# Fitting a Minibinder to a MafI Family Immunity Protein

The starting design is a helical minibinder of 75 residues that rests its second and third helices against a MafI family immunity protein from Rhizobium.

Target sequence: MDVEKRVIELISSFNGRLPNEYVQEYISLAEHNECAVALENLCTQLYEYDIIPAGEELKAIQDLSKFMNLEETTWNFLR

Starting design: MTEIEKAMKIHREMLAELKEVAAILGPPKSERMIKKFDRAYEELLRTGDVEKFEKASQALGLYLKNQKRVLAKMQ

Structure prediction before any mutation:
């Protein structure tokens, strides 16, 4: 599984809903071996901007979080 | 300890931690998360509804975790 590619694809899908500066910053984190930080920052910003991820988006967040051994608290506040 | 007393402790402690982190790394880029945290806390005090405060606390906690990770790398 290419975690970096999947994280970048997920972050990119929020372009237009989050400030482009944040999207680019989080893509850069993923490209520099900080995929967990990138995903966690994404989730914080989704909450901050009142963005509720669609079912497929939330599923992707959950799957990536599990693969990277992140806690459910990474995303469970988004529901 | 009551749910309100727990929330009061969390609110005080997280704001103190945010202040400590901000003194070194600078304030958050946006005031939105802090405002949502304070509004959720005020709503909890007014109505007893803890759900928004719990979500706000989890989001702020994740932000602080990442800021602390940055601080650790500076050492």
């Amino acid at each position: 599984m290419d975690v970096e590619k999947r994280v970048i694809e997920l972050i990119s899908s929020f372009n237009g809903r989050l400030p482009n500066e944040y999207v680019q910053e989080y893509i850069s984190l993923a490209e520099h071996n900080e995929c967990a930080v990138a995903l966690e920052n994404l989730c914080t910003q989704l909450y901050e901007y009142d963005i509720i991820p669609a079912g497929e988006e939330l599923k992707a967040i959950q799957d990536l979080s599990k693969f990277m051994n992140l806690e459910e608290t990474t995303w469970n506040f988004l529901r | 300890m009551t749910e309100i007393e727990k929330a009061m402790k969390i609110h005080r402690e997280m704001l103190a931690e945010l202040k400590e982190v901000a003194a070194i790394l600078g304030p958050p880029k946006s005031e939105r998360m802090i405002k949502k945290f304070d509004r959720a806390y005020e709503e909890l005090l007014r109505t007893g509804d803890v759900e928004k405060f719990e979500k706000a606390s989890q989001a702020l906690g994740l932000y602080l975790k990442n800021q602390k990770r940055v601080l650790a790398k500076m050492q």

On binder helix 2, K29 pairs with target E21 and E25, while S30, R32, M33 and K36 line the target stretch from Y47 to D50. On helix 3, binder K55, Q58, A59 and L62 gather around target F77. Farther along, binder K65 and R69 pair with target E40, and binder K73 with target E34.

All structures and binding effects here are a model's predictions, presumably reasonable but not measured. Each step makes substitutions in the parent sequence, the best binder so far.

## The middle of helix 3

Step 1. Compare the A56Y+A59H variant with the parent sequence: which is predicted to bind more tightly?

Result: The parent sequence, by a wide margin, so it stays. Binder A59 nestles against target Y47 and F77, and binder A56 grazes the same tyrosine. The variant cannot be placed reliably, perhaps because rings do not fit where methyl groups sat.

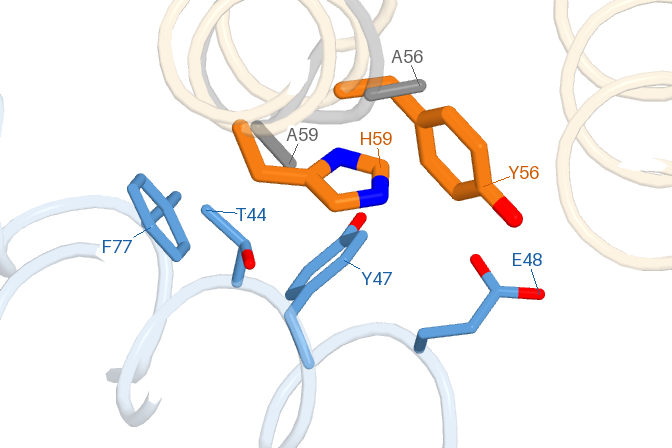
A56Y+A59H with target T44, Y47, E48 and F77, showing old side chains in gray, new ones in orange and target residues in blue. The close-ups each come from a single predicted structure, whose polar contacts are dashed; only those that persist from model to model count as bonds in the text.

Step 2. Is binding diminished in the G61R+Y63K variant?

Result: No, predicted binding is enhanced, and both substitutions carry forward. Binder Y63 only brushes target T44, whereas the lysine lies against target T44 and E48 and forms a salt bridge with the latter. Binder position 61 makes no lasting contact either way, so the lysine is the likelier contributor. The gain comes although helix 2 gives up polar links to target E25, E48 and D50.

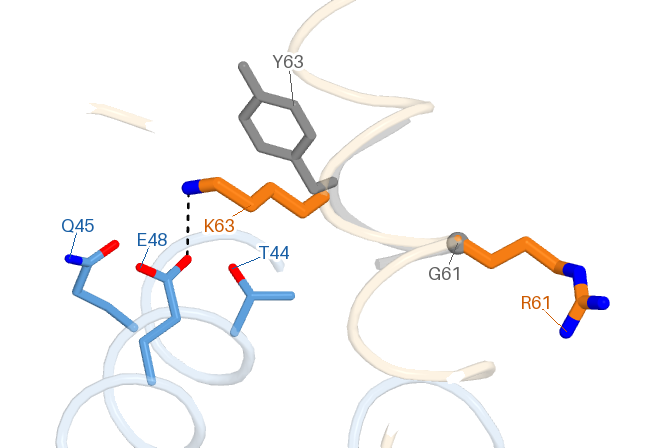
G61R+Y63K with target T44, Q45 and E48.

Step 3. A quick check on Q58F+A59G: gain, loss or wash?

Result: A large predicted loss, and the pair is dropped. In the parent sequence, binder Q58 leans on target T73, and binder A59 on target Y47 and F77. The variant has no dependable placement. Glycine removes a packing methyl group and tends to loosen helices, though the bulky phenylalanine could also be responsible.

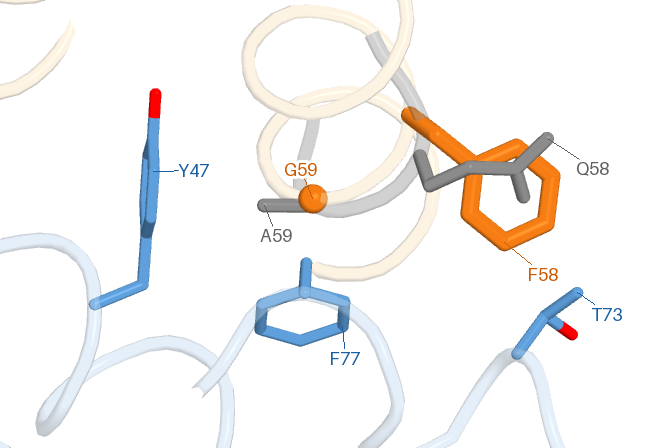
Q58F+A59G with target Y47, T73 and F77.

## The start of helix 2

Step 4. Is this binder improved by K29R?

Result: It appears so in the model, and K29R joins the parent sequence. By now binder K29 only skims target E48. Arginine instead forms salt bridges with target E21 and E25 and rests on target Y22. This lone substitution earns the credit, probably because its long reach and broad, flat charged group suit acids beside an aromatic ring.

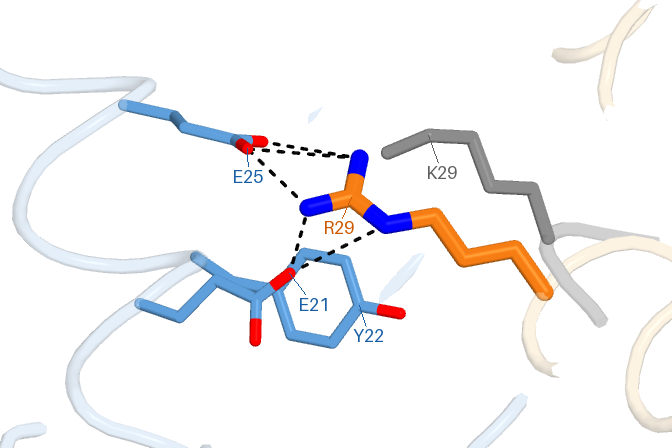
K29R with target E21, Y22 and E25.

## Along helix 3 and out to the interface edges

Step 5. Judge the K63S+K65N variant: does binding drop?

Result: Yes, predicted binding drops steeply, so both lysines stay. Serine at binder position 63 hydrogen-bonds to target E48, but gives up the salt bridge there and the hydrogen bond to target Q45. Binder N65 loses the pairing with target E40. New hydrogen bonds elsewhere apparently cannot offset removing positive charge from this acidic surface.

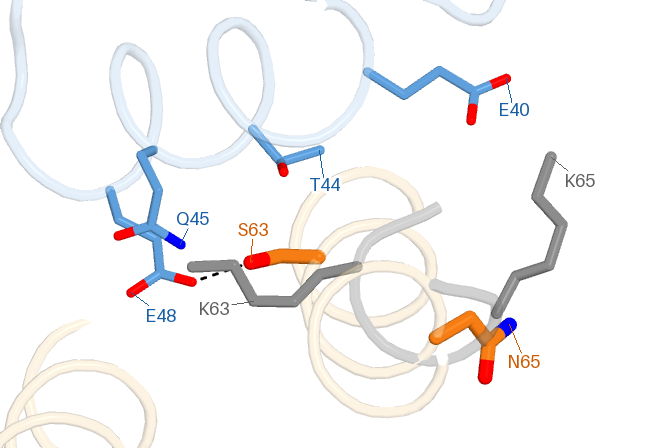
K63S+K65N with target E40, T44, Q45 and E48.

Step 6. What happens to binding with K55M+A59T?

Result: It is predicted to get much weaker, and neither substitution is kept. Binder K55 touches target F77 and hydrogen-bonds to the backbone of target R79, while methionine holds neither. Binder T59 still meets target Y47 and F77, but its branched side chain may fit poorly and is less suited to a helix. Either change could explain the loss.

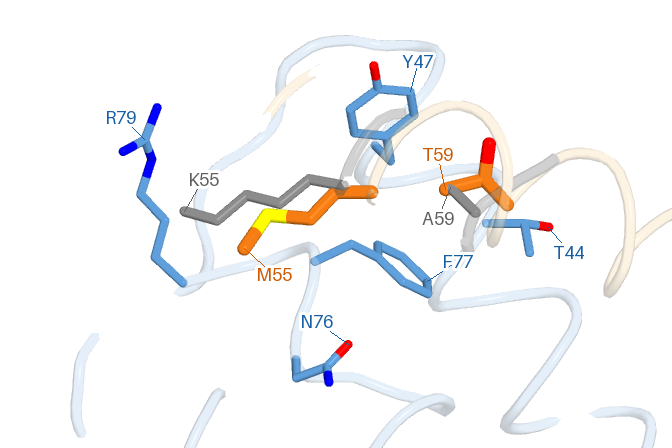
K55M+A59T with target T44, Y47, N76, F77 and R79.

Step 7. Which is expected to bind more tightly, the R29F+R69K variant or the parent sequence?

Result: The parent sequence, by far, and it is retained. Phenylalanine at binder position 29 loses hold of target E21, Y22 and E25. Binder R69, now paired with target E34 and lying on target V37, becomes a lysine that merely grazes target V37 and E40. Positive charge alone does not seem to preserve that position's contacts.

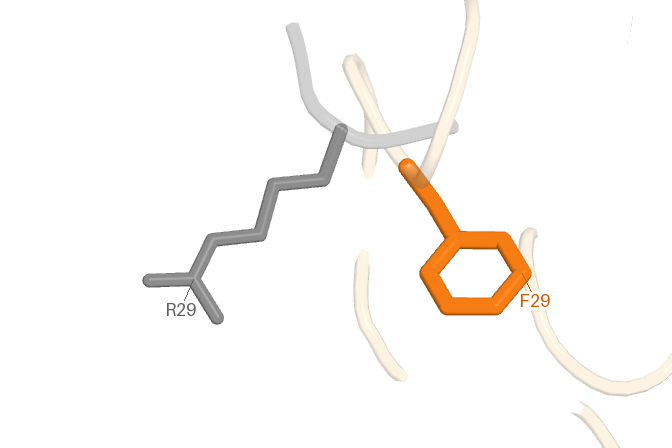
R29F, with the old binder laid onto the new pose and no target residue near enough to draw.

Step 8. Does D38E+K55F diminish binding?

Result: No, modelled binding is enhanced, and this becomes the parent sequence. Binder F55 trades the lysine's hydrogen bond to target R79 for packing against target N76 as well as F77. Binder Q58 also gains a hydrogen bond to target N76. Since binder position 38 has no stable contact before or after, the ring beside target F77 is the more plausible cause.

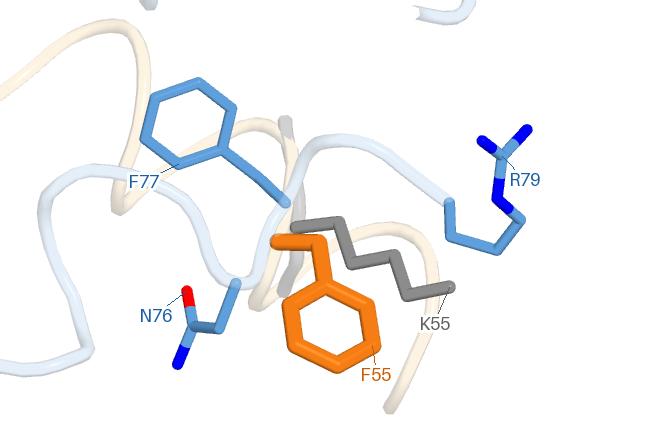
K55F with target N76, F77 and R79.

Step 9. Is F55Q+M74L a gain, a loss or a wash?

Result: A predicted loss, so it is set aside. Binder Q55 still reaches target F77 but leaves target N76, which also loses its hydrogen bond from binder Q58. Neither residue at binder position 74 engages the target, which points toward the missing ring.

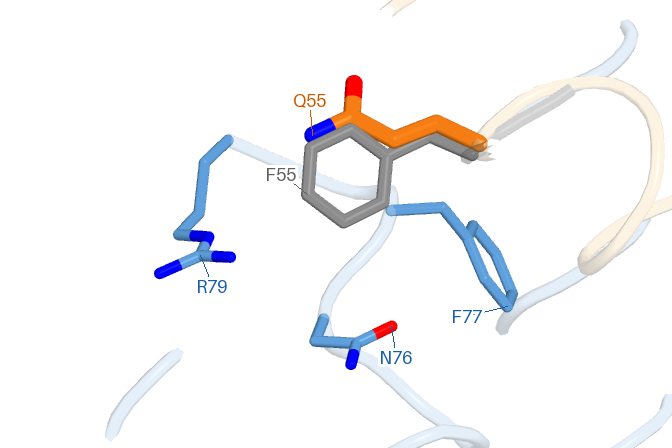
F55Q with target N76, F77 and R79.

Step 10. Does A56S+N66M improve this binder?

Result: It appears not; computed binding worsens greatly, and the parent sequence stands. Binder N66 hydrogen-bonds to target E40 and N41 and touches target V37. Methionine lies against the same residues without those bonds. Binder S56 swaps alanine's packing on target Y47 for a hydrogen bond. Covering polar groups with methionine may be costly, but the serine's share is unknown.

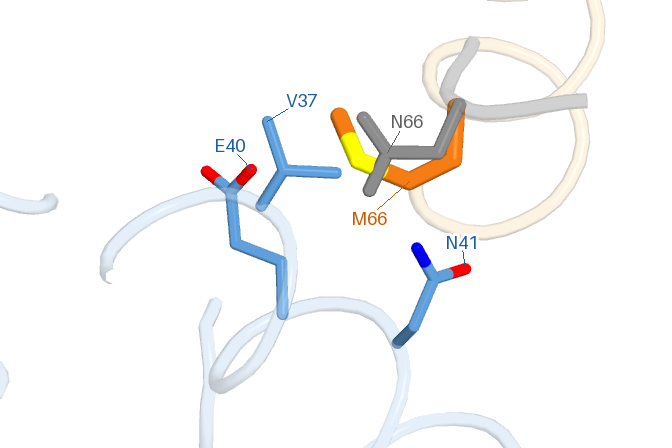
N66M with target V37, E40 and N41.

Step 11. Consider the F55Q+R69N variant: does binding drop?

Result: Yes, it drops in the prediction, and the pair is discarded. As in step 9, binder positions 55 and 58 let go of target N76. The short, neutral binder N69 also loses the arginine's contacts with target E34 and V37. Both changes may contribute.

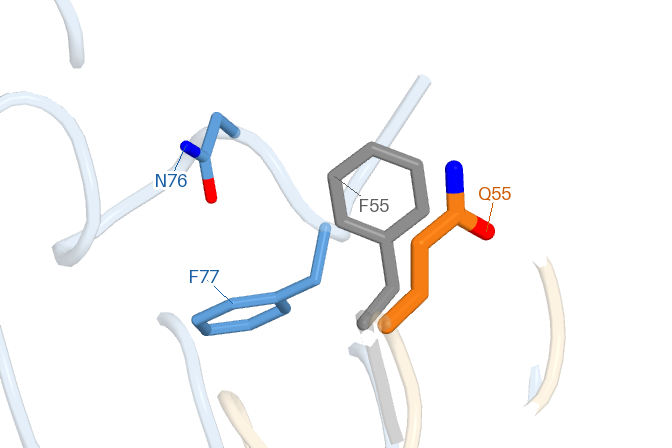
F55Q with target N76 and F77.

Step 12. What happens to binding if we go with R39G+K73R?

Result: Predicted binding is roughly unchanged, and the parent sequence is kept. Binder R73 pairs with target E34 just as the lysine does, and binder position 39 has no persistent contact in either form. Either positive side chain seems adequate at binder position 73.

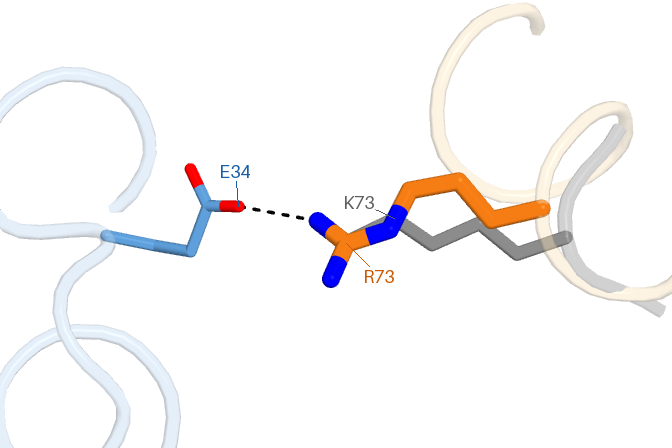
K73R with target E34.

Step 13. Compare R29F+N66T with the parent sequence: which has the tighter predicted binding?

Result: The parent sequence does, so it remains. Binder F29 again fails to replace the arginine's contacts, here with target Y22 and E25. Binder T66 keeps a hydrogen bond to target N41, but only rests against target E40 and leaves target V37. Retaining some polar bonding may soften the loss relative to step 10, although the accompanying substitutions differ.

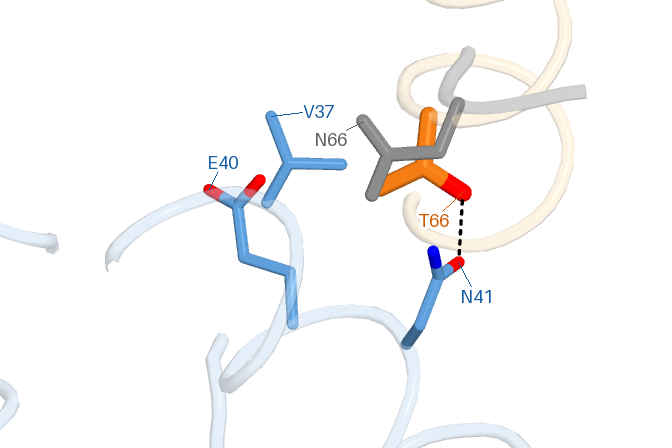
N66T with target V37, E40 and N41.

## Around target Y47 to D50

Step 14. Is binding diminished in the K36I variant?

Result: Yes, severely in the model, so the lysine stays. Binder K36 lies along target Y47 and E48, hydrogen-bonds to that tyrosine's backbone and forms a salt bridge with target D50. Isoleucine retains only the packing on target E48. This single substitution isolates the position and suggests that a long chain with a charged tip matters here.

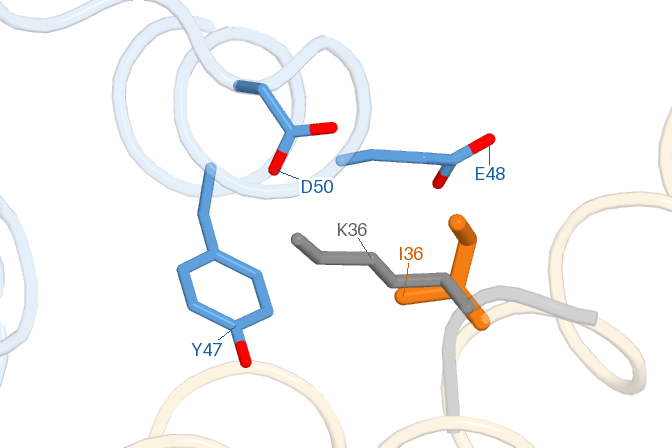
K36I with target Y47, E48 and D50.

Step 15. A quick check on R32K+R69E: gain, loss or wash?

Result: A heavy predicted loss, and both arginines remain. Binder K32 still contacts target E48 and Y49, exchanging a hydrogen bond to the tyrosine for a backbone one to the glutamate. Binder E69 loses the salt bridge to target E34 and brings negative charge close to target E40. That repulsion is a likely culprit, though it is not tested alone.

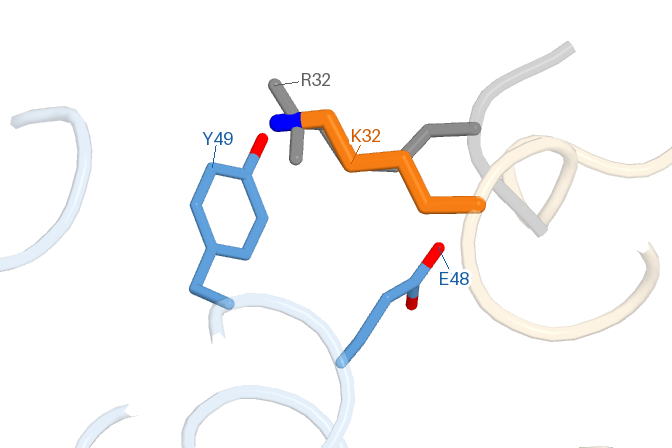
R32K with target E48 and Y49.

Step 16. Is this binder improved by K36Y+Q58F?

Result: It appears not; predicted binding is far worse, and neither change is adopted. The substitutions remove the binder lysine linked to target Y47 and D50 and the binder glutamine bonded to target N76. No trustworthy arrangement emerges, so the rings' contacts are unknown. Step 14 suggests that losing the lysine could be enough.

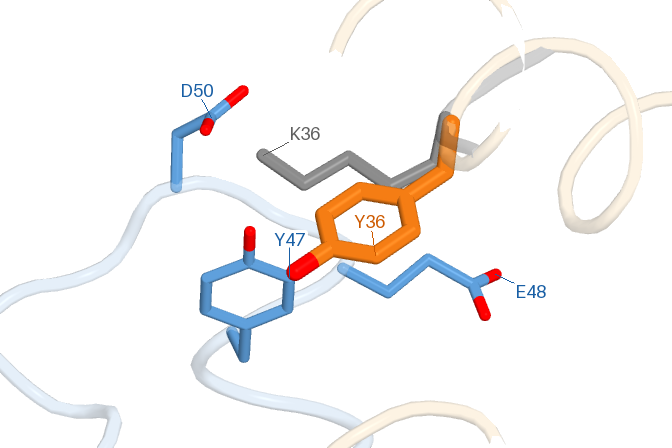
K36Y, with the variant laid onto the earlier design's pose, beside target Y47, E48 and D50.

Step 17. Judge the A23K+A56G variant: does binding drop?

Result: Yes, computed binding drops, leaving the parent sequence in place. Binder position 23, on helix 1, makes no regular contact either way. Binder G56 scarcely reaches target Y47, where alanine sits snugly. Binder Q58, L62 and K65 also lose contacts with target N76, F77 and E40, respectively, perhaps because glycine unsettles helix 3.

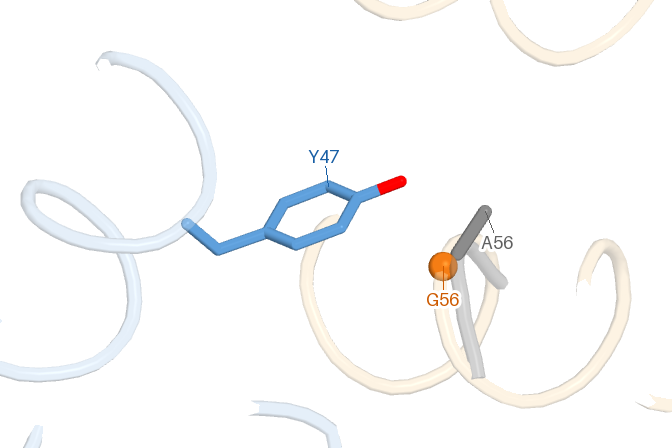
A56G with target Y47.

## The whole interface

The best design is the one from step 8, carrying K29R+D38E+K55F+G61R+Y63K. It is predicted to bind far better than the starting design, and its interface is modelled with confidence.

Final design: MTEIEKAMKIHREMLAELKEVAAILGPPRSERMIKKFERAYEELLRTGDVEKFEFASQALRLKLKNQKRVLAKMQ

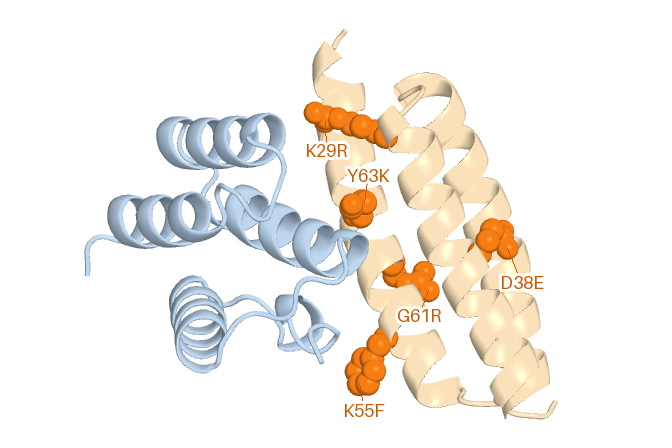
The final complex, with the target in pale blue, the binder in pale orange and side chains that differ from the start as orange spheres.

The predictions favor long, positive side chains facing this target's acids. The clearest cases, each tested alone, are binder R29 beside target Y22 and E25, and binder K36 beside target Y47 and D50. Paired substitutions also support binder K63 at target E48, binder K65 at target E40 and binder R69 at target E34. Binder position 73 appears to accept lysine or arginine.

Around target Y47 and F77, the favored binder has small alanines at 56 and 59 and an aromatic ring at 55, alongside L62, which is never varied. Hydrogen bonds complete the fit: binder R32 to target Y49, binder Q58 to target N76, and binder N66 to target E40 and N41.

The predictions disfavor stripping positive charge from binder positions 29, 36, 63, 65 or 69, placing an acid near target E40, and replacing binder Q58 or N66 with hydrophobic residues. They also argue against either enlarging or shrinking the alanines at binder positions 56 and 59. Most of these cautions come from paired substitutions, so each residue's individual share remains an inference.